A tryptophan in a loop near the end of the target chain marked one edge of the binding site, beside a pair of methionines. The target was the C-terminal knotted domain of ketol-acid reductoisomerase (NADP(+)), or KARI, from Cenarchaeum symbiosum, and its partner was a 94-residue minibinder. Every structure and binding outcome described here was predicted by computation, not measured.

Target sequence: TFKEEVETDWFGEQADLCGGSATMVVSAFETLVEAGYQPEIAYFEVLHELKLIVDMIQKYGINGMWRRVSETARYGGLTRGPMVMDSHTKERMGKVLKEIQDGTFNEEWVSSYRKDGRDAFDKYMKELDSHQIEQVGRKMRKMMWPD

Starting binder: SKPEATQADMEEVARLYGAFLDGADKNEIVRQLRAFARRFFDSDAVQELAEEASDPDVEDDEQKLLIAKITKLLLARMLGGASDEDDELYLRRR

Computed backbone of the complex, before any changes:
Amino acid sequence: TFKEEVETDWFGEQADLCGGSATMVVSAFETLVEAGYQPEIAYFEVLHELKLIVDMIQKYGINGMWRRVSETARYGGLTRGPMVMDSHTKERMGKVLKEIQDGTFNEEWVSSYRKDGRDAFDKYMKELDSHQIEQVGRKMRKMMWPD
Amino acid sequence: SKPEATQADMEEVARLYGAFLDGADKNEIVRQLRAFARRFFDSDAVQELAEEASDPDVEDDEQKLLIAKITKLLLARMLGGASDEDDELYLRRR
């Protein structure tokens, strides 16, 4: 139905595809850099290699991906993935979905836009634009695609 | 002794990865990465990864993972983050 399409689309983009994925990448980058690793290597690891993993999940399924990565990656991922993304993650995703279904998100968005216009998200984007991950990303993209 | 990597070498390794993402021939990408691995590493471990990626029987998605891993190791050496063979072995797939 149209309702199902809108609600699942909003949920996916907020919790998984855009919001969730971007926040996960930034958080993993920050963790590695704060531990003293080179920002360029952290950037490559958390973003460029992630794409390859997602492609494998799409092509072979989740276990198909696990069968194709190294045994160290398989053991670490299977044991540490649920520690990082635990039951609280699913509970919070449920809250995100509920606020979509009951109109809470839409009311918040409309109110925010009426009050602040595009400033509602320009502040967040300015903060991210100054983040080290974006600085490193621009450097890496210039090297990968000089023109 | 192995030559020191230049900024131009680092940029070319990154450019090769960009070409890979744009759909360039993976066998050609591996060939060029293998040449860089031979120039900059004394360790057989990194060169063995490049040889695995060159295997005509390698699965397509495995070859992609090997390309990413070799690229990362080359960039780490060239940025000064990996300064000995123990660090290289740590990064090697096990």
């Amino acid at each position: 139905t149209f309702k199902e399409e809108v609600e699942t689309d909003w949920f996916g983009e907020q919790a998984d595809l855009c919001g969730g994925s971007a926040t996960m990448v930034v958080s993993a980058f920050e963790t590695l850099v704060e531990a003293g690793y080179q920002p360029e290597i952290a950037y490559f690891e958390v973003l460029h290699e992630l794409k390859l993993i997602v492609d494998m999940i799409q092509k072979y399924g989740i276990n198909g991906m696990w069968r194709r990565v190294s045994e160290t990656a398989r053991y670490g991922g299977l044991t540490r993935g649920p520690m990082v993304m635990d039951s609280h993650t699913k509970e919070r995703m449920g809250k995100v979905l509920k606020e979509i279904q009951d109109g809470t998100f839409n009311e918040e968005w409309v109110s925010s836009y009426r009050k602040d216009g595009r400033d509602a998200f320009d502040k967040y984007m300015k903060e991210l634009d100054s983040h080290q991950i974006e600085q490193v990303g621009r450097k890496m993209r210039k090297m990968m695609w000089p023109d | 002794s192995k030559p020191e990597a230049t900024q131009a070498d680092m940029e070319e390794v990154a450019r090769l990865y960009g070409a890979f993402l744009d759909g360039a021939d993976k066998n050609e990408i591996v060939r060029q990465l293998r040449a860089f691995a031979r120039r900059f590493f004394d360790s057989d471990a990194v060169q063995e990864l490049a040889e695995e990626a060159s295997d005509p029987d390698v699965e397509d998605d495995e070859q992609k993972l090997l390309i990413a891993k070799i690229t990362k190791l080359l960039l780490a050496r060239m940025l000064g983050g990996a300064s000995d063979e123990d660090d290289e072995l740590y990064l090697r797939r096990r």

Binder helix 1 lay against target Phe44, His48 and the stretch from Met143 to Pro146, which included that tryptophan, Trp145. Binder helix 4 covered target Ile41, Phe44, Leu52 and Met56 and formed salt bridges nearby. Each mutant was made from, and compared with, the best design so far, initially the starting binder.

## Mutant 1

For this binder, R15F+Y17L+G18Y+R93Y was predicted to hinder binding severely. No reliable complex emerged. Binder Tyr17 had rested on target Phe44, His48 and Met144, while the backbone of binder Gly18 had hydrogen-bonded to target Trp145. Removing one ring and adding another where glycine allowed a close approach may have spoiled the fit.

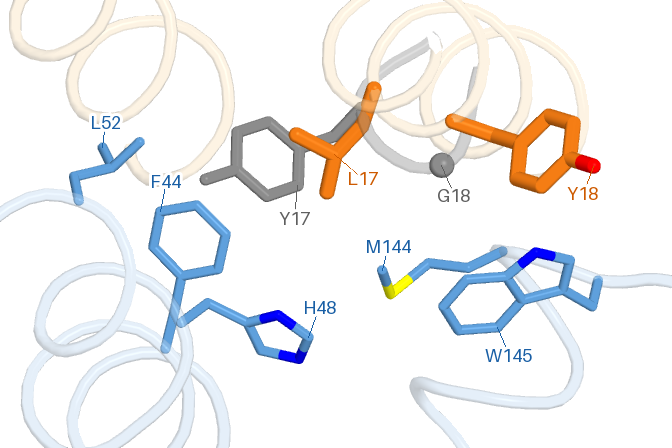
Y17L+G18Y near target Phe44, His48 and Trp145, with old side chains gray, new ones orange and target residues blue. Here and below, any dashes link polar atoms that lie close in one sampled model; the text follows the consensus of the predictions, so the two can differ.

## Mutant 2

Checked computationally, R15M+E59K+D61I+A76F looked like a downgrade. Reversing the charge of binder Glu59 removed its salt bridge to target Arg68. Binder Ile61 touched target Met56 and Arg68 but lacked the aspartate's salt bridge to target Lys59 and hydrogen bond to Tyr60. This basic patch probably preferred acidic partners.

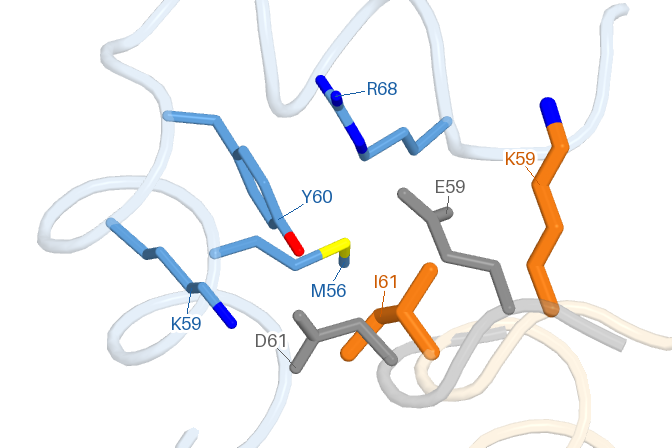
D61I+E59K beside target Met56, Lys59, Tyr60 and Arg68.

## Mutant 3

In the model, K26L+R93F slightly disfavored complex formation. Binder position 26 had no lasting contact with either side chain. Binder Phe93 exchanged the arginine's contact with target Ser70 for a backbone hydrogen bond to target Thr72. These contacts offered no clear reason for the small loss.

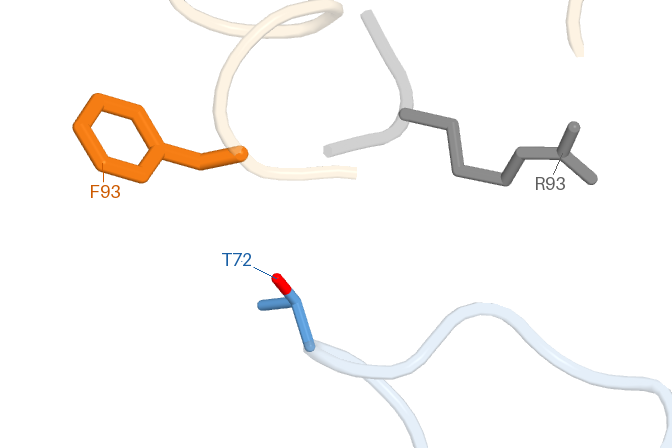
R93F near target Thr72, with the old binder superimposed on the new pose.

## Mutant 4

Taken as a set, M10L+E12K+D22A+T71V appeared to disfavor predicted binding. Binder Leu10 and Val71 retained contact with target Met143 and Phe44, respectively, and binder position 12 stayed unengaged. Alanine, however, could not reproduce the hydrogen bond and packing between binder Asp22 and target Trp145, a plausible source of the decline.

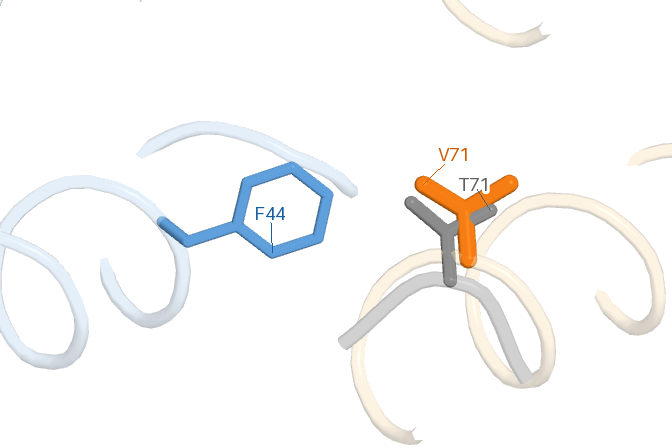
T71V against target Phe44.

## Mutant 5

Relative to the best design so far, L65I+A68Y lowered predicted affinity. Binder Tyr68 formed hydrogen bonds to target Glu45 and Glu49, but binder Lys72 lost its salt bridge to the latter, and binder Ile65 no longer reached target Leu52. The large ring may have displaced interactions more useful than those it added.

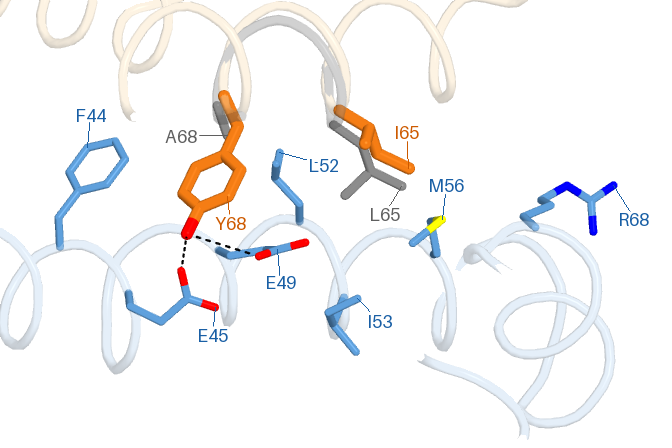
A68Y+L65I among target Phe44, Glu45, Glu49, Leu52 and Met56.

## Mutant 6

For this binder, Y17F+D22V was predicted to hinder binding. Binder Phe17 kept the tyrosine's packing partners, whereas binder Val22 touched target Trp145 without hydrogen-bonding to it. Nonpolar contact seemed a poor substitute for that bond, although the missing tyrosine hydroxyl could also have mattered.

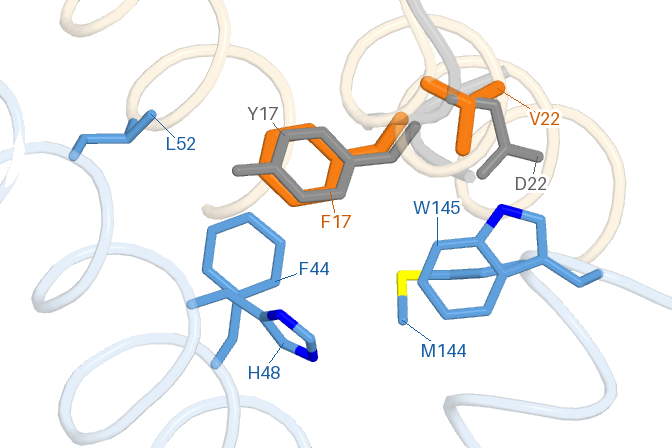
Y17F+D22V near target Phe44, His48, Met144 and Trp145.

## Mutant 7

When modelled, K64Y+R94H looked like a step down. Binder Lys64 had only grazed target Leu52; tyrosine packed against it and hydrogen-bonded to target Lys51 and Asp55. Binder His94 added a backbone hydrogen bond to target Thr72. Meanwhile, binder Ala68 left target Phe44 and binder Lys72 left target Ile41, suggesting that helix 4 sat less well.

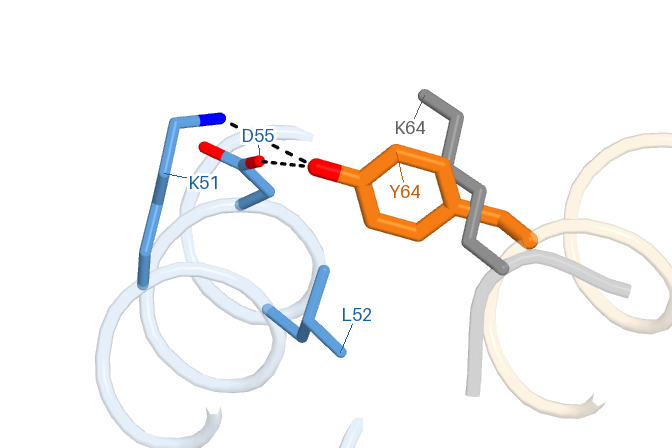
K64Y beside target Lys51, Leu52 and Asp55.

## Mutant 8

A14I+D22Q likely disfavored complex formation, according to the prediction. The larger binder Ile14 extended to target Met140, but binder Tyr17 lost target Met144. Binder Gln22, though polar, lay against target Trp145 without the former hydrogen bond. Either loss could have outweighed the added packing.

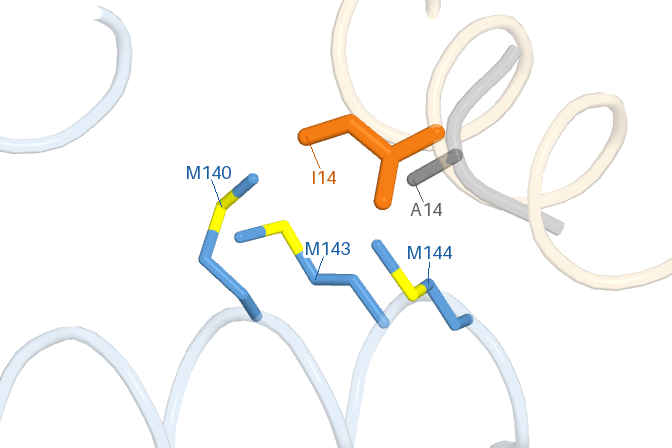
A14I against target Met140, Met143 and Met144.

## Mutant 9

Taken together, T71L+G80Q appeared to disfavor modelled binding. The binder could not be placed with confidence, leaving the cause uncertain. Binder Thr71 had contacted target Phe44, and binder Gly80 had brushed target Gln38. Glutamine may have crowded or restricted the loop after helix 4.

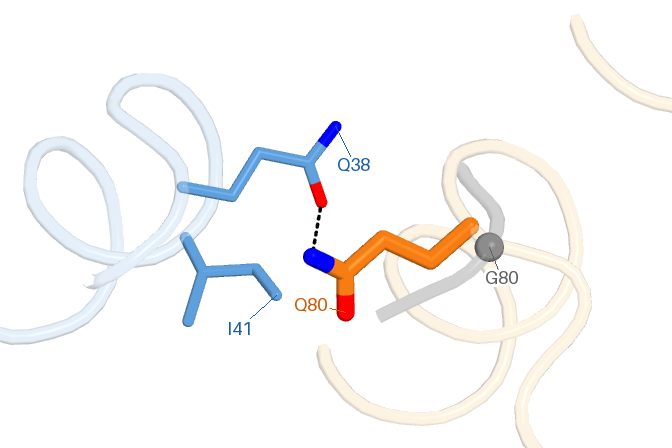
G80Q near target Gln38 and Ile41.

## Mutant 10

Against the best design so far, D22A+R93L lowered predicted affinity. Binder Leu93 kept only a faint contact with target Ser70, and binder Ala22 again failed to engage target Trp145. The result strengthened the case for aspartate there, without separating the two replacements.

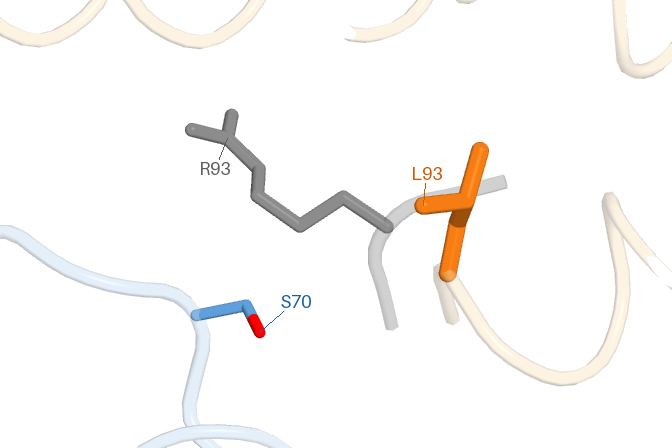
R93L beside target Ser70.

## Mutant 11

For this binder, D22F+G81L was predicted to hinder binding greatly. No dependable arrangement of the complex was found. A phenyl ring could not supply the hydrogen bond from binder Asp22 to target Trp145, and leucine may have strained the loop where binder Gly81 had skimmed target Gln38.

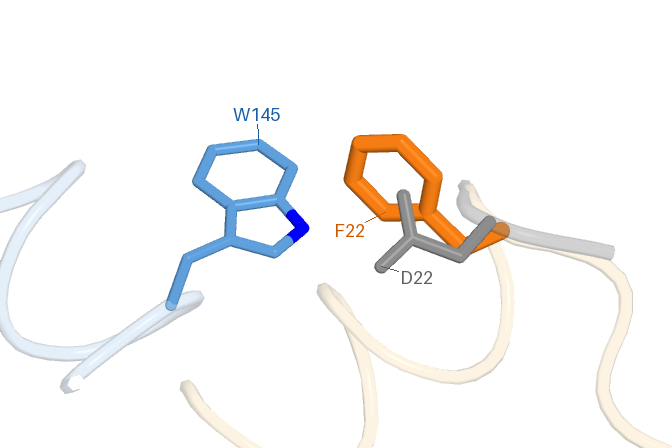
D22F beside target Trp145.

## Mutant 12

Checked computationally, A76D+G80Y looked like a downgrade. The binder's placement was again uncertain. Binder Ala76 had rested on target Ile41, a nonpolar surface ill suited to a carboxylate. Tyrosine in place of binder Gly80 might also have been too bulky beside target Gln38.

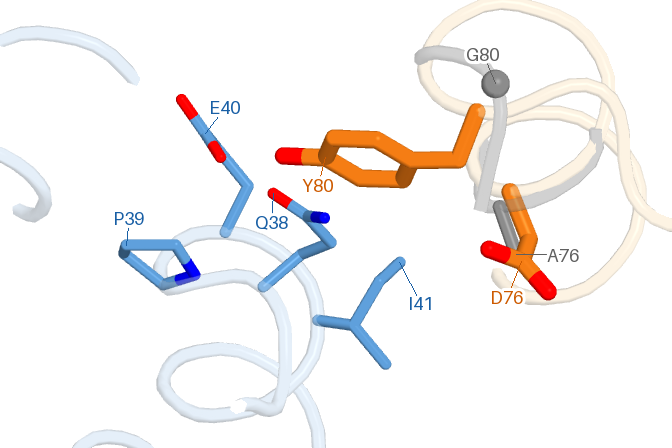
G80Y+A76D near target Gln38, Pro39, Glu40 and Ile41.

## Mutant 13

In the model, E11L+R15A+K64I+R93P left complex formation largely unaffected. Binder Leu11 retained target Met143, and binder Ile64 settled against target Leu52. Contacts from binder Arg15 to target Pro146 and from binder Arg93 to target Ser70 disappeared, so these were probably dispensable or offset by new packing.

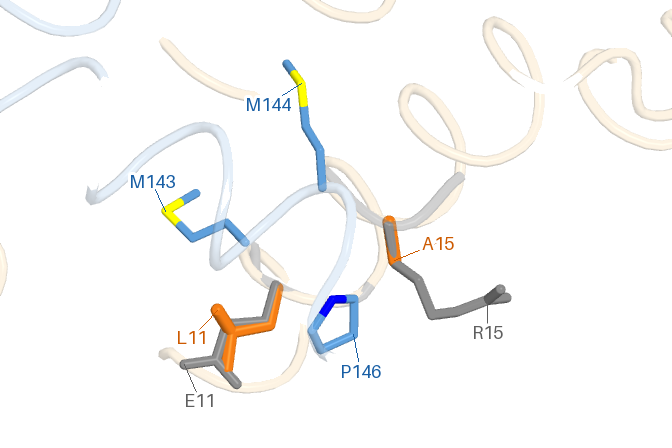
R15A+E11L near target Met143, Met144 and Pro146.

## Mutant 14

Taken as a set, A14L+S54A+K64E+L79F appeared neutral for predicted binding. Binder Leu14 reached target Met140, while binder Phe79 preserved the backbone hydrogen bond to target Gln38 and the packing on Gln38 and Glu40. The other two replacements made little or no contact. Extra bulk seemed tolerable at binder positions 14 and 79, with no evident benefit.

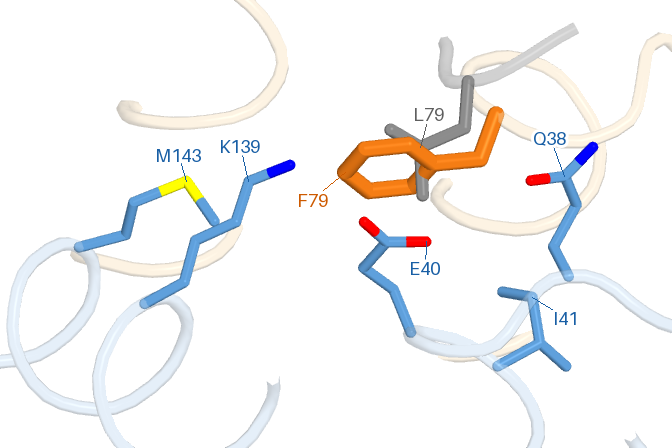
L79F among target Gln38, Glu40, Ile41, Lys139 and Met143.

## Mutant 15

Compared with the best design so far, Y17W+T71I kept predicted affinity near baseline. Binder Trp17 retained the tyrosine's packing and added a hydrogen bond to target His48, while binder Ile71 stayed on target Phe44. Binder Lys72 and Ala76 lost contact with target Ile41, so gains and losses may have cancelled.

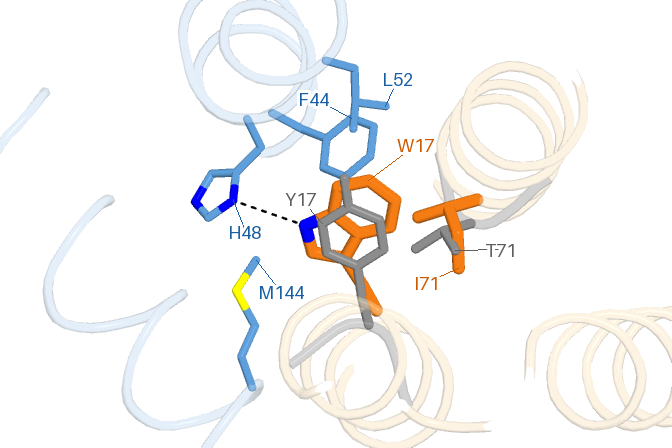
Y17W+T71I near target Phe44, His48, Leu52 and Met144.

## Mutant 16

For this binder, L21E+R93T was predicted to help binding. Binder Glu21 still lay against target Trp145 and added a salt bridge to target Lys51, a dual role suited to its methylene groups and charged tip. Binder Thr93 made a backbone hydrogen bond to target Thr72. Mutant 3 had formed such a bond without improving, so glutamate seemed the likelier contributor, though it was never tested alone. Both replacements were carried forward.

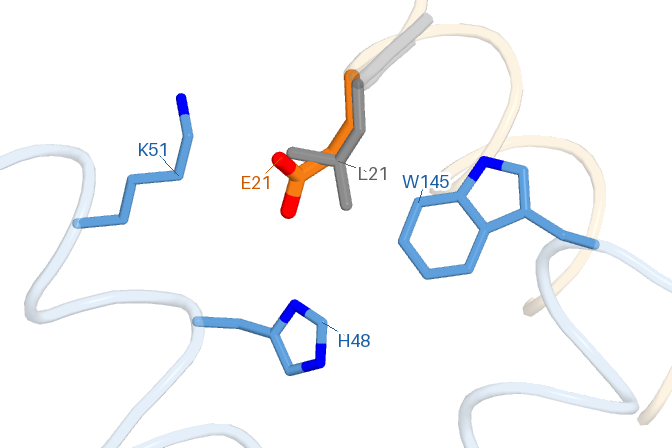
L21E beside target His48, Lys51 and Trp145.

## Mutant 17

When modelled, M10L+E62V looked like an even trade. Binder Leu10 packed against target Met143, and binder Val62 against target Arg68. However, the salt bridge between binder Glu21 and target Lys51 vanished, as did some packing by binder Leu79, perhaps offsetting the gains. The pair was not retained.

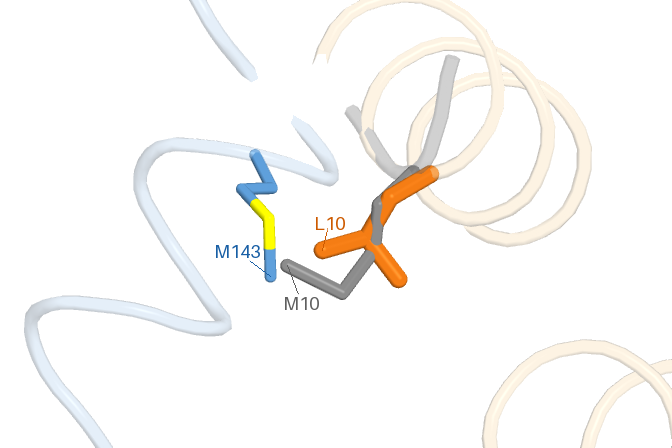
M10L beside target Met143.

## Mutant 18

A37N+E51D likely favored complex formation, by a slight predicted margin. These positions, in binder helices 2 and 3, had no persistent contact with the target before or after, so the interface did not explain the gain. Both replacements were kept.

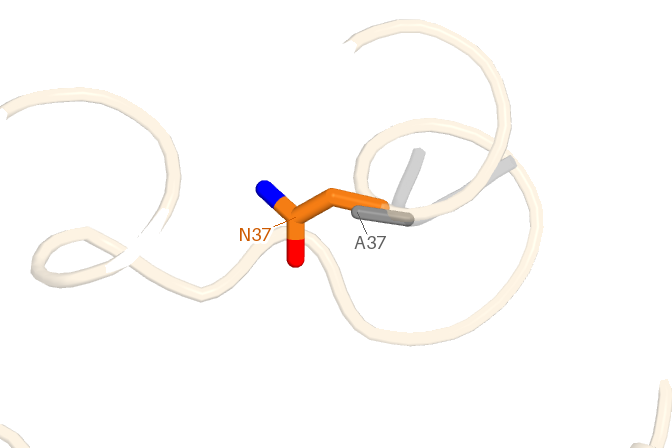
A37N, with no target residue near enough to be drawn.

## Mutant 19

Taken together, A19Q+F36I+D44A+E62V appeared to favor predicted binding slightly. Only binder Val62 engaged the target, packing against its Arg68, which the glutamate had merely grazed. Valine could suit the hydrocarbon portion of arginine, but E62V had also been part of the neutral mutant 17 and could not be given sole credit. All four replacements were kept.

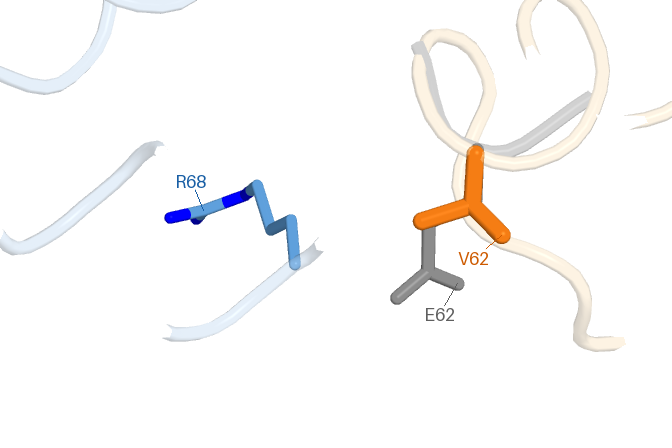
E62V against target Arg68.

## The resulting design

Mutant 19 was the best overall, carrying A19Q+L21E+F36I+A37N+D44A+E51D+E62V+R93T. It ranked far above the starting binder, and its interface was predicted with moderate confidence.

Final binder: SKPEATQADMEEVARLYGQFEDGADKNEIVRQLRAINRRFFDSAAVQELADEASDPDVEDDVQKLLIAKITKLLLARMLGGASDEDDELYLRTR

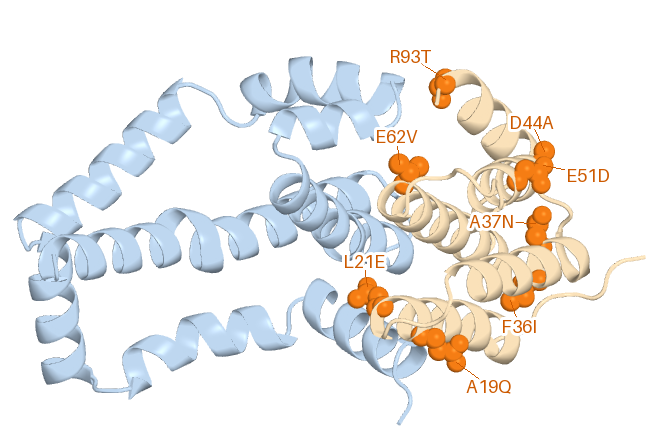
The whole final complex, with the target pale blue, the binder pale orange and side chains that differ from the start as orange spheres.

## What the target preferred

On binder helix 1, the predictions favored an aromatic residue at position 17, against target Phe44 and Met144, and binder Gly18, Glu21 and Asp22 around target Trp145. In the final model, binder Glu21 hydrogen-bonded to target His48 instead of pairing with Lys51, so its polar partner was uncertain. Every mutant that replaced binder Asp22 fared worse, although each carried other changes.

Along helix 4, the favored binder placed Leu65 on target Leu52 and Met56, compact Ala68 and Thr71 on target Phe44, and nonpolar Ala76 and Leu79 on target Ile41. Complementary charges bordered this packing: binder Glu59 and Asp61 paired with target Arg68 and Lys59, respectively, while binder Lys69 and Lys72 met the acidic patch of target Glu45 and Glu49. Binder Val62 added packing on target Arg68.

With the caution that replacements always came in groups, the predictions argued against removing the binder's acids at 22, 59 and 61, putting a charge at 76, or adding bulk at 18, 68, 80 and 81. They favored preserving the existing hydrogen bonds and charge pairs over enlarging side chains for extra contact.